# Editing a nanobody against emfourin, one variant at a time

The target is protealysin inhibitor emfourin from Demequina, and the binder is a nanobody; residues are numbered sequentially along each chain.

Target sequence: MIIALEVSGGFVAAPGLAESHRLDTGTLEPALAREVEAIVGGVDAFALPPQVGESRPGGADRFTYALTFRDDDRVHAVELTDPIADPSLARLVEIVRAGPRGA

Starting nanobody: QVQLQESGGGLVQPGGSLRLSCAASGSISRIFLMGWYRQAPGKQREQVATIYRRRFIEYADSVKGRFTISRDNAKNTVYLQMNSLKPEDTAVYYCNALVSDENGGVLLSWGQGTQVTVSS

A model of the two together, with the target as the first chain:
């Protein structure tokens, strides 16, 4: 399973804050792979609503976390607004963000 | 609604080249990724290449070094340059796109497919 994360600032004044991370569960250490898979299953990642958390007009200085999940030809994306209220999703973002950047 | 239109398929000899195009149109706010998949008769559909919104590109092992995915963000179009084509590359090639619309909905859309035939 591939999990991609994009982290962006809400304002155009900070374009250099954009981050891109990618994680392949097939190449993780077994214990970490099991943790990630447990989170994905526990939150039912492919059935999450497209936006999780409060999204308000004018909240432009908040970070946005865009998670994309791909398992073969099964693909889904979820946008999370800072702060991430679900501890499992917050942990998932933390794990993916600690991985290699896409450059 | 989002529509994907593939073009560029056809018949080619082994060692030849083709360039596939896929244009996304409709109510699109953001494209998270676009990709190419293929399905040969009697086989399951498989990933060929995927290009993410930012910097990540994936290829199937069988096409690495021969195929190149690229995109034109101004046209919401993805391309697949296929070089050194082999009979094993014969399949229907499908474009897909994971997009968000104006209402914040997320939708995976598929094209209708384009035939690529590599005849020996």

Everything that follows, structures and outcomes alike, is computed from predicted complexes and judged at the binding interface; none of it is measured.

## Arg54→Tyr / Gly104→Asn

The first variant carries two substitutions, one in CDR2 and one in CDR3. Together they are predicted to stabilize the complex, and this becomes the best design so far.

The starting nanobody has no reliable predicted placement on the target, so there are no old contacts to compare. In the new model, Tyr54 lies against target residues Glu6, Ser8, Thr64 and Ala66. Its side chain hydrogen-bonds to Thr64 and Glu79, and its backbone to Glu6. Asn104 has no lasting contact. Tyrosine, with both a ring and a hydroxyl, plausibly suits this mixed surface, but the pair is tested together, so the credit stays shared.

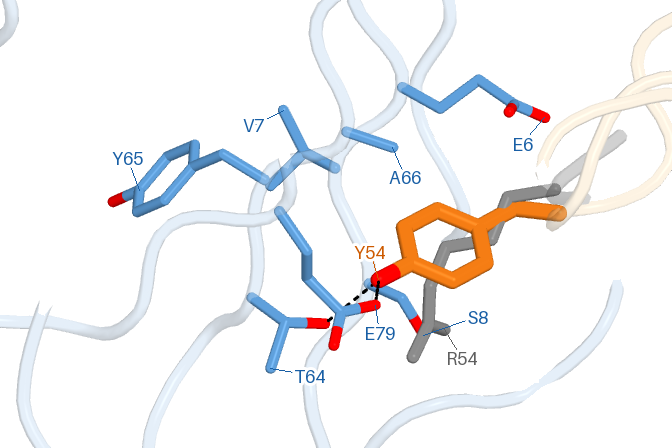
Close-up of Arg54→Tyr, with the old side chain in gray, the new one in orange and target residues, including Glu6, Thr64 and Glu79, in blue; the old binder is laid onto the new pose. These views use one predicted model apiece and draw its polar contacts as dashes; the text follows the consensus of the predictions, so the two can differ.

## Arg30→Asp / Tyr54→Asn

Next, a CDR1 substitution joins a second change at position 54. This variant is predicted to destabilize the complex severely, so the best design so far stays as it is.

Before the change, the binder's Arg30 forms a salt bridge with the target's Glu79, and Tyr54 makes the contacts we have just met. Afterwards the model no longer places the nanobody with any confidence. Asp30 would put a negative charge where a positive one had faced an acid, a likely problem. Asn54 also gives up the aromatic ring, and the two effects can't be separated here.

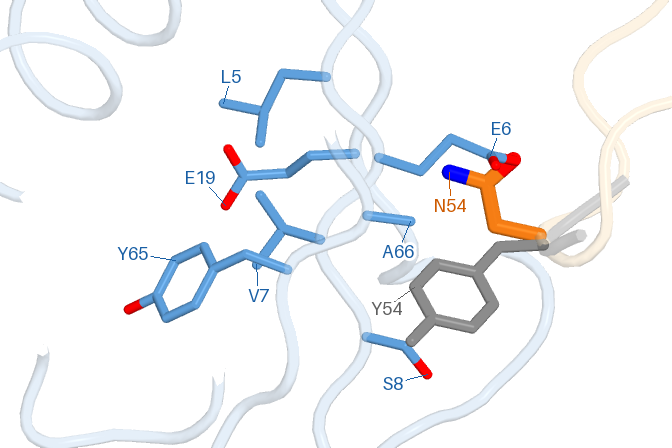
Close-up of Tyr54→Asn near target residues Glu6, Ser8 and Ala66, with the variant laid onto the earlier design's pose.

## Phe32→Tyr / Arg53→Leu / Leu98→Val

Now one substitution in each of the three CDRs. The variant is predicted to destabilize the complex by a wide margin, and it is not carried forward.

In the best design so far, Phe32 packs against the target's Pro50, Ala77, Val78 and Glu79. Arg53 pairs with Glu79 and hydrogen-bonds to Glu6 through its backbone, while Leu98 covers Val75, His76 and Ala77. The variant has no dependable pose. Tyr32 would bring a hydroxyl into a largely greasy patch, which may hurt, but three changes at once leave the cause open.

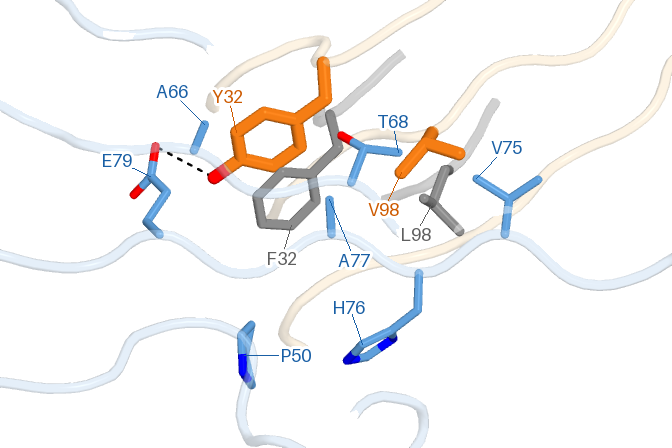
Close-up of Phe32→Tyr and Leu98→Val, with target residues including Pro50, Val75 and Ala77.

## Tyr54→Asn / Val106→Ala

Asn54 returns, this time with a smaller residue in CDR3. Again the variant is predicted to destabilize the complex severely, and the best design so far holds.

Tyr54 brings its packing and its hydrogen bonds to Thr64 and Glu79; Val106 packs on the target's Pro50 and His76. With both replaced, the predicted placement is lost. Asparagine is polar but has no ring, and alanine offers less surface than valine, so a loss of packing is a reasonable suspicion. Asn54 has now appeared in two failing variants, though never alone.

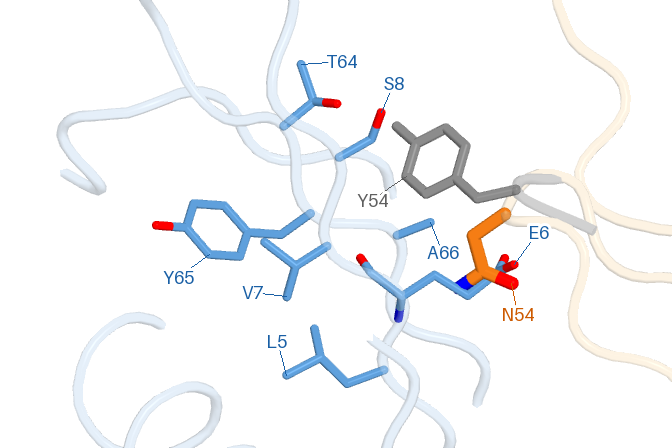
Close-up of Tyr54→Asn beside target residues including Glu6, Thr64 and Ala66, with the variant laid onto the earlier design's pose.

## Arg53→Leu

Here one of the earlier trio is tried by itself. Alone, Arg53→Leu is predicted to stabilize the complex, and it joins the best design so far.

Leu53 keeps the backbone hydrogen bond to the target's Glu6 but gives up the salt bridge with Glu79. That loss may cost little, because the binder's Arg30 also pairs with Glu79. Nearby, Phe56 shifts from Gly102 and Ala103 towards Ala18 and Glu19. The contacts don't fully explain the gain, but they do teach caution: Leu53 by itself is not what sinks the earlier trio.

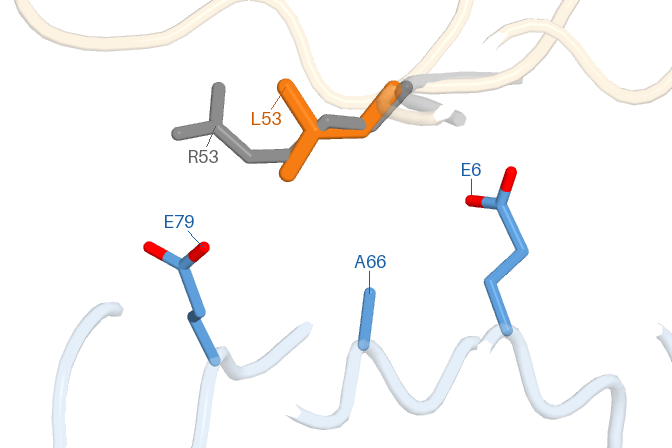
Close-up of Arg53→Leu with target residues Glu6, Ala66 and Glu79.

## Arg30→Tyr / Ile57→Phe / Leu98→Met

Three substitutions again, one per CDR. The variant is predicted to destabilize the complex severely and is set aside.

Arg30 holds its salt bridge with the target's Glu79, Ile57 only grazes Ala103, and Leu98 packs on Val75, His76 and Ala77. None of this survives in a trustworthy pose. Tyr30 can't replace the positive charge opposite Glu79, which is one plausible cost. Still, the larger Phe57 and the reshaped Met98 arrive with it, so no single change takes the blame.

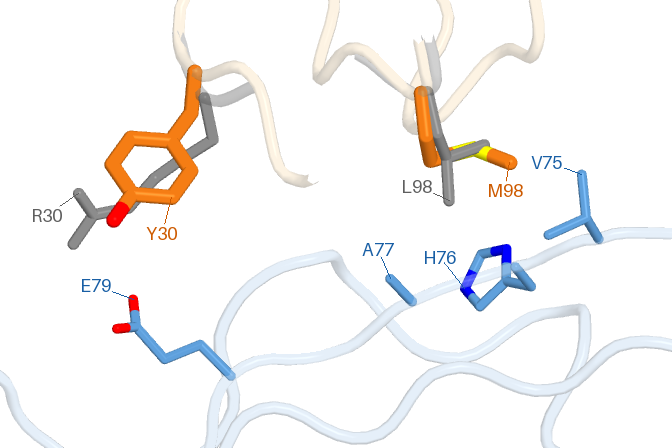
Close-up of Arg30→Tyr and Leu98→Met near target residues Val75, His76, Ala77 and Glu79, with the variant laid onto the earlier design's pose.

## Val106→Thr

This is a single substitution in CDR3, between side chains of similar size. It is predicted to leave the stability of the complex essentially unchanged, so the best design so far keeps its valine.

Val106 packs on the target's Pro50 and His76; Thr106 stays on His76 but lets go of Pro50. Because the two side chains are so alike in size, the swap may simply be too mild to matter much.

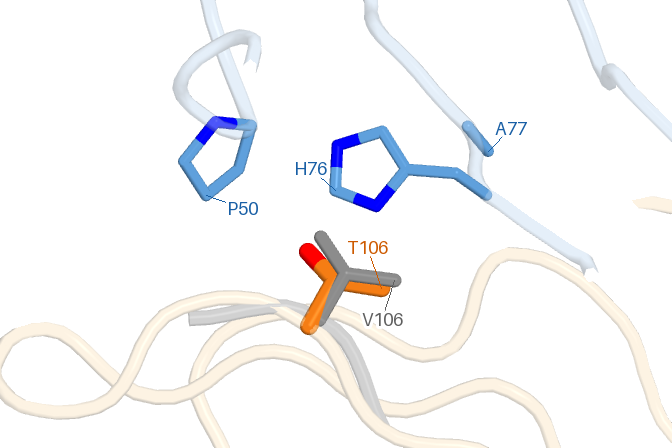
Close-up of Val106→Thr with target residues Pro50, His76 and Ala77.

## Gly105→Glu

One position back in CDR3, glycine gives way to a charged residue. The variant is predicted to stabilize the complex, and Glu105 is carried forward.

Neither Gly105 nor Glu105 has a lasting contact with the target, so the contacts don't explain this result. An indirect effect on the loop is possible, since glycine is the most flexible residue, but nothing here shows it.

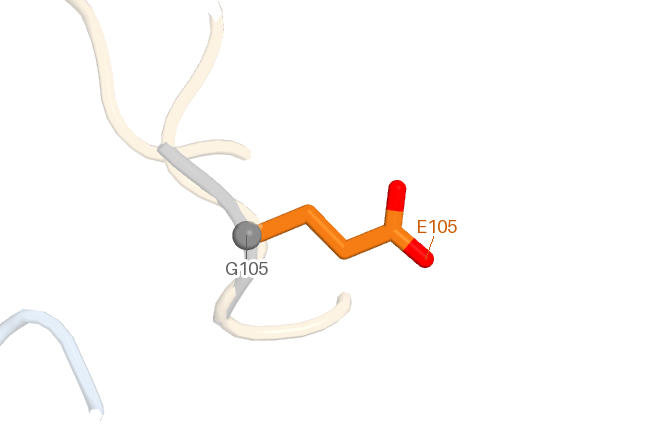
Close-up of Gly105→Glu, with no target residue close enough to be drawn.

## Leu33→Met / Tyr54→Ser / Phe56→His

One CDR1 substitution is combined with two in CDR2. This variant is predicted to destabilize the complex drastically, and the best design so far remains in place.

Leu33 has only marginal contact with the target's Thr68 and Arg70. Tyr54 now also packs on Val7 and Tyr65, in addition to its earlier partners. Phe56 lies on Glu6, Ser20 and Ala103, with a backbone hydrogen bond to Glu6. The variant has no confident placement. Ser54 is far smaller than tyrosine and could not cover the same surface, a likely contributor, though the other two changes may share in the damage.

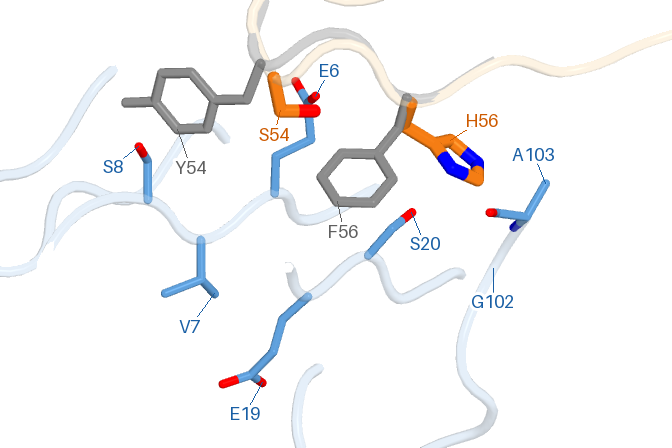
Close-up of Tyr54→Ser and Phe56→His near target residues including Glu6, Ser20 and Ala103, with the variant laid onto the earlier design's pose.

## Phe56→Met

Position 56 comes back on its own. Phe56→Met is predicted to stabilize the complex, and it becomes part of the best design so far.

Met56 keeps the backbone hydrogen bond to the target's Glu6 and the packing on Glu6 and Ser20, while contact with Ala103 disappears. Methionine is greasy like phenylalanine but slimmer and more flexible, so it may settle here more easily. The aromatic ring, at least, is not essential at this position.

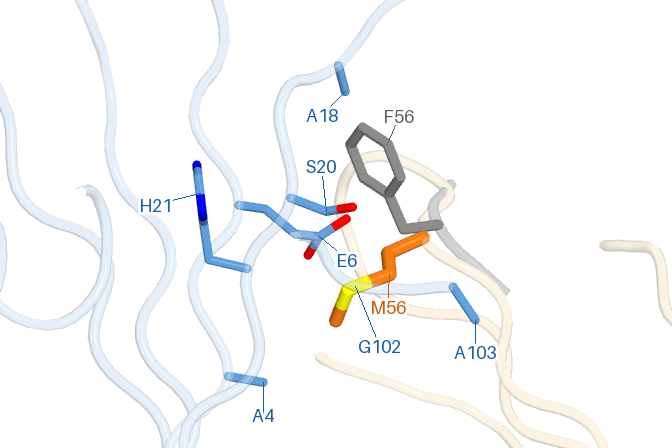
Close-up of Phe56→Met with target residues including Glu6, Ser20 and Ala103.

## Arg55→Gly / Leu98→Val / Leu108→Glu

This trio touches CDR2 once and CDR3 twice. Together the substitutions are predicted to stabilize the complex, and all three are carried forward.

Gly55 preserves the backbone hydrogen bond to the target's Glu6. Val98 keeps Val75 but loses His76 and Ala77. Glu108 still packs on Val75 and adds a salt bridge with Arg70, an attraction of opposite charges that plausibly helps. Elsewhere, Phe32 gains packing on Glu79, and Tyr52 loses a hydrogen bond to Arg70. The gain belongs to the trio, as no variant separates its members.

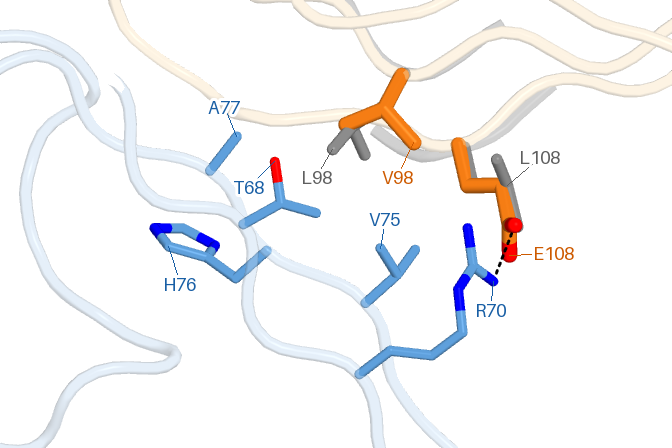
Close-up of Leu98→Val and Leu108→Glu with target residues including Arg70, Val75 and His76.

## Tyr54→Leu / Ser100→Asp / Glu108→Pro

Next comes one substitution in CDR2 and two in CDR3. The variant is predicted to destabilize the complex severely, so nothing changes in the best design so far.

This time the pose persists, and the losses are visible. Leu54 keeps its backbone bond to the target's Glu6, but not the side-chain hydrogen bonds to Thr64 and Glu79. Asp100 still packs on Pro50, as Ser100 does. Pro108 loses the salt bridge with Arg70 and hardly meets Val75. New contacts from Arg30 and Gln47 don't make up for this. Lost polar partners on both sides are a fair inference, with the shares unknown.

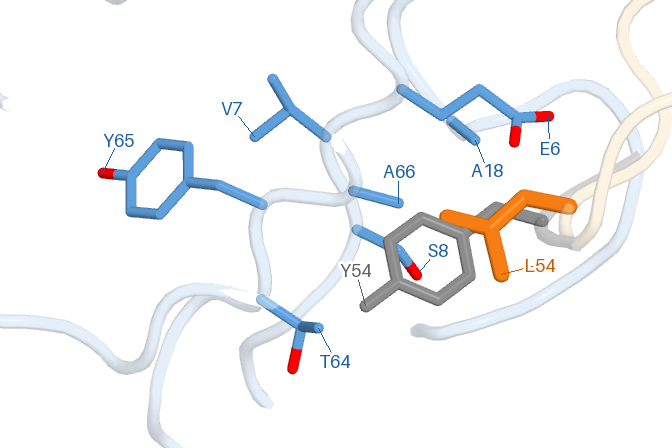
Close-up of Tyr54→Leu with target residues including Glu6, Ala18 and Thr64.

## Tyr54→Asp

Now position 54 is changed alone. Tyr54→Asp is predicted to destabilize the complex severely, and tyrosine stays.

The model loses its confident placement, and with it Tyr54's packing and its bonds to the target's Thr64 and Glu79. Aspartate is small and negatively charged, and this site is bordered by the acids Glu6 and Glu79, so repulsion probably adds to the lost ring.

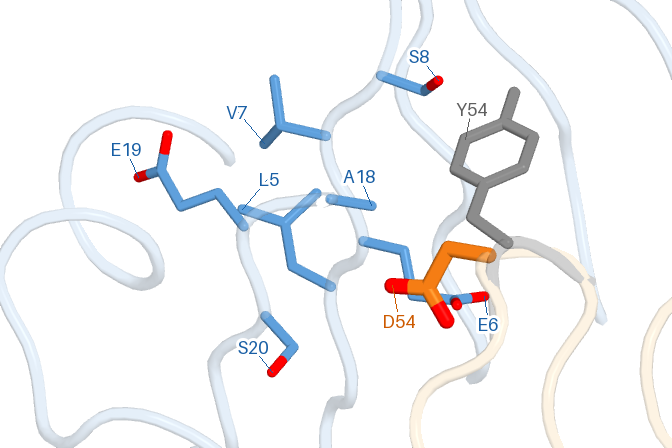
Close-up of Tyr54→Asp near target residues including Glu6, Ser8 and Glu19, with the variant laid onto the earlier design's pose.

## Phe32→Met / Asn104→Ile / Val106→His

One CDR1 and two CDR3 substitutions come together here. The variant is predicted to destabilize the complex by a large margin and is not kept.

Met32 holds on to the target's Ala77 and Val78 but loses Pro50 and Glu79. Ile104 packs on Pro50 just as Asn104 does. His106 gives up Pro50, yet gains side-chain hydrogen bonds to His76 and to the backbone of Ala77. So more hydrogen bonds don't guarantee a better prediction. The narrower cover from Met32 may matter, but the trio is not resolved.

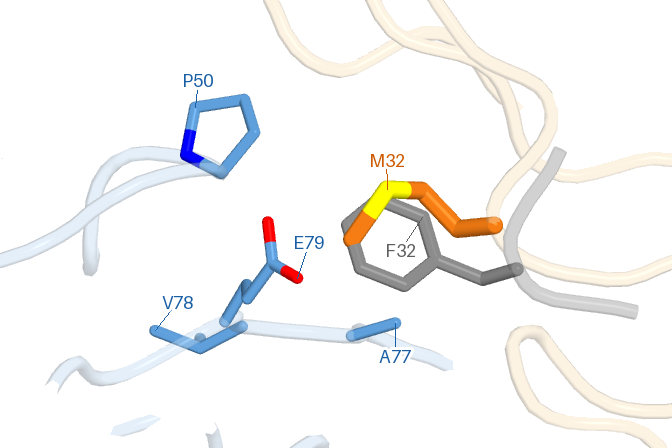
Close-up of Phe32→Met with target residues Pro50, Ala77, Val78 and Glu79.

## Tyr52→Lys

This single CDR2 substitution replaces an aromatic residue with a positively charged one. It is predicted to destabilize the complex severely, and the best design so far keeps Tyr52.

Tyr52 packs on the target's Ala4, Glu6 and Thr68. Lys52 retains only Glu6, and although it hydrogen-bonds to Ser20, it sits close to Arg22. Two positive charges near each other, plus the lost packing, offer a sensible explanation.

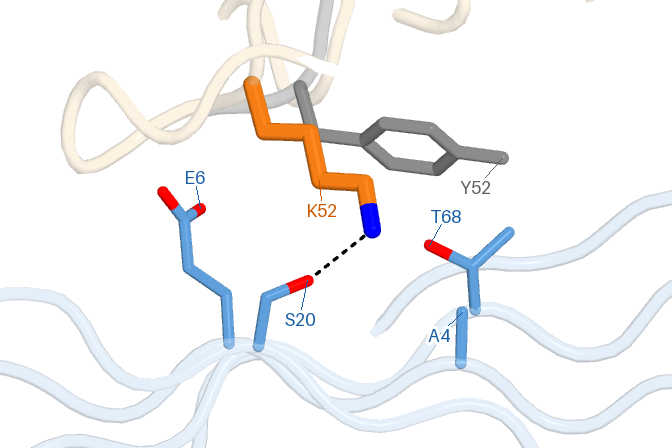
Close-up of Tyr52→Lys with target residues Ala4, Glu6, Ser20 and Thr68.

## Tyr54→Val

Position 54 is tested once more by itself, with a small greasy side chain. The variant is predicted to destabilize the complex, plainly though less drastically than aspartate does, and it is not carried forward.

Val54 keeps the backbone bond to the target's Glu6 and packing on Glu6 and Ser8. It loses Val7, Thr64, Tyr65 and Ala66, along with both side-chain hydrogen bonds. Valine has neither the reach nor the hydroxyl of tyrosine, which fits the result.

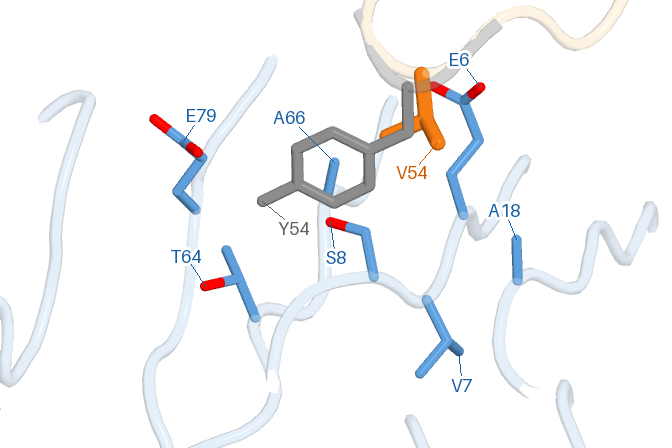
Close-up of Tyr54→Val with target residues including Glu6, Thr64 and Glu79.

## The overall best design

The overall best is the design that emerges from the Arg55→Gly / Leu98→Val / Leu108→Glu variant, with every earlier gain retained. It is predicted to form a far more stable complex than the starting nanobody.

Final nanobody: QVQLQESGGGLVQPGGSLRLSCAASGSISRIFLMGWYRQAPGKQREQVATIYLYGMIEYADSVKGRFTISRDNAKNTVYLQMNSLKPEDTAVYYCNAVVSDENNEVLESWGQGTQVTVSS

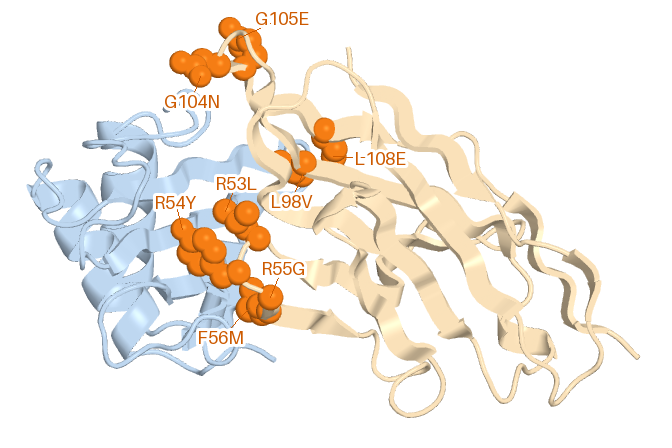
The whole final complex, with the target in pale blue, the binder in pale orange and the side chains that differ from the start as orange spheres.

## What this target wants from a binder

The predictions favor a CDR2 centered on Tyr54. Every replacement tried there accompanies a loss, and aspartate and valine fail alone. The position appears to need an aromatic ring for packing and a hydroxyl for the target's Thr64 and Glu79. Tyr52 beside it should stay broad and uncharged; lysine, near Arg22, is a poor choice. Leucine at 53 and methionine at 56 are each favored by single tests, and glycine at 55 is tolerated within a winning trio.

Charge should complement the target. Arg30 faces Glu79, Glu58 faces Arg22, and Glu108 faces Arg70. The support is contact-based for Glu58, which is never varied, and comes only from combined edits for the other two.

Around Pro50, Val75 and Ala77, the predictions favor modest, mostly greasy cover. Phe32 is the safest choice at its position, though its replacements are tested only in company. Valine serves at 98 and 106, and threonine at 106 is about equal. Above all, avoid shrinking or charging position 54, and don't trade broad packing for a few extra hydrogen bonds.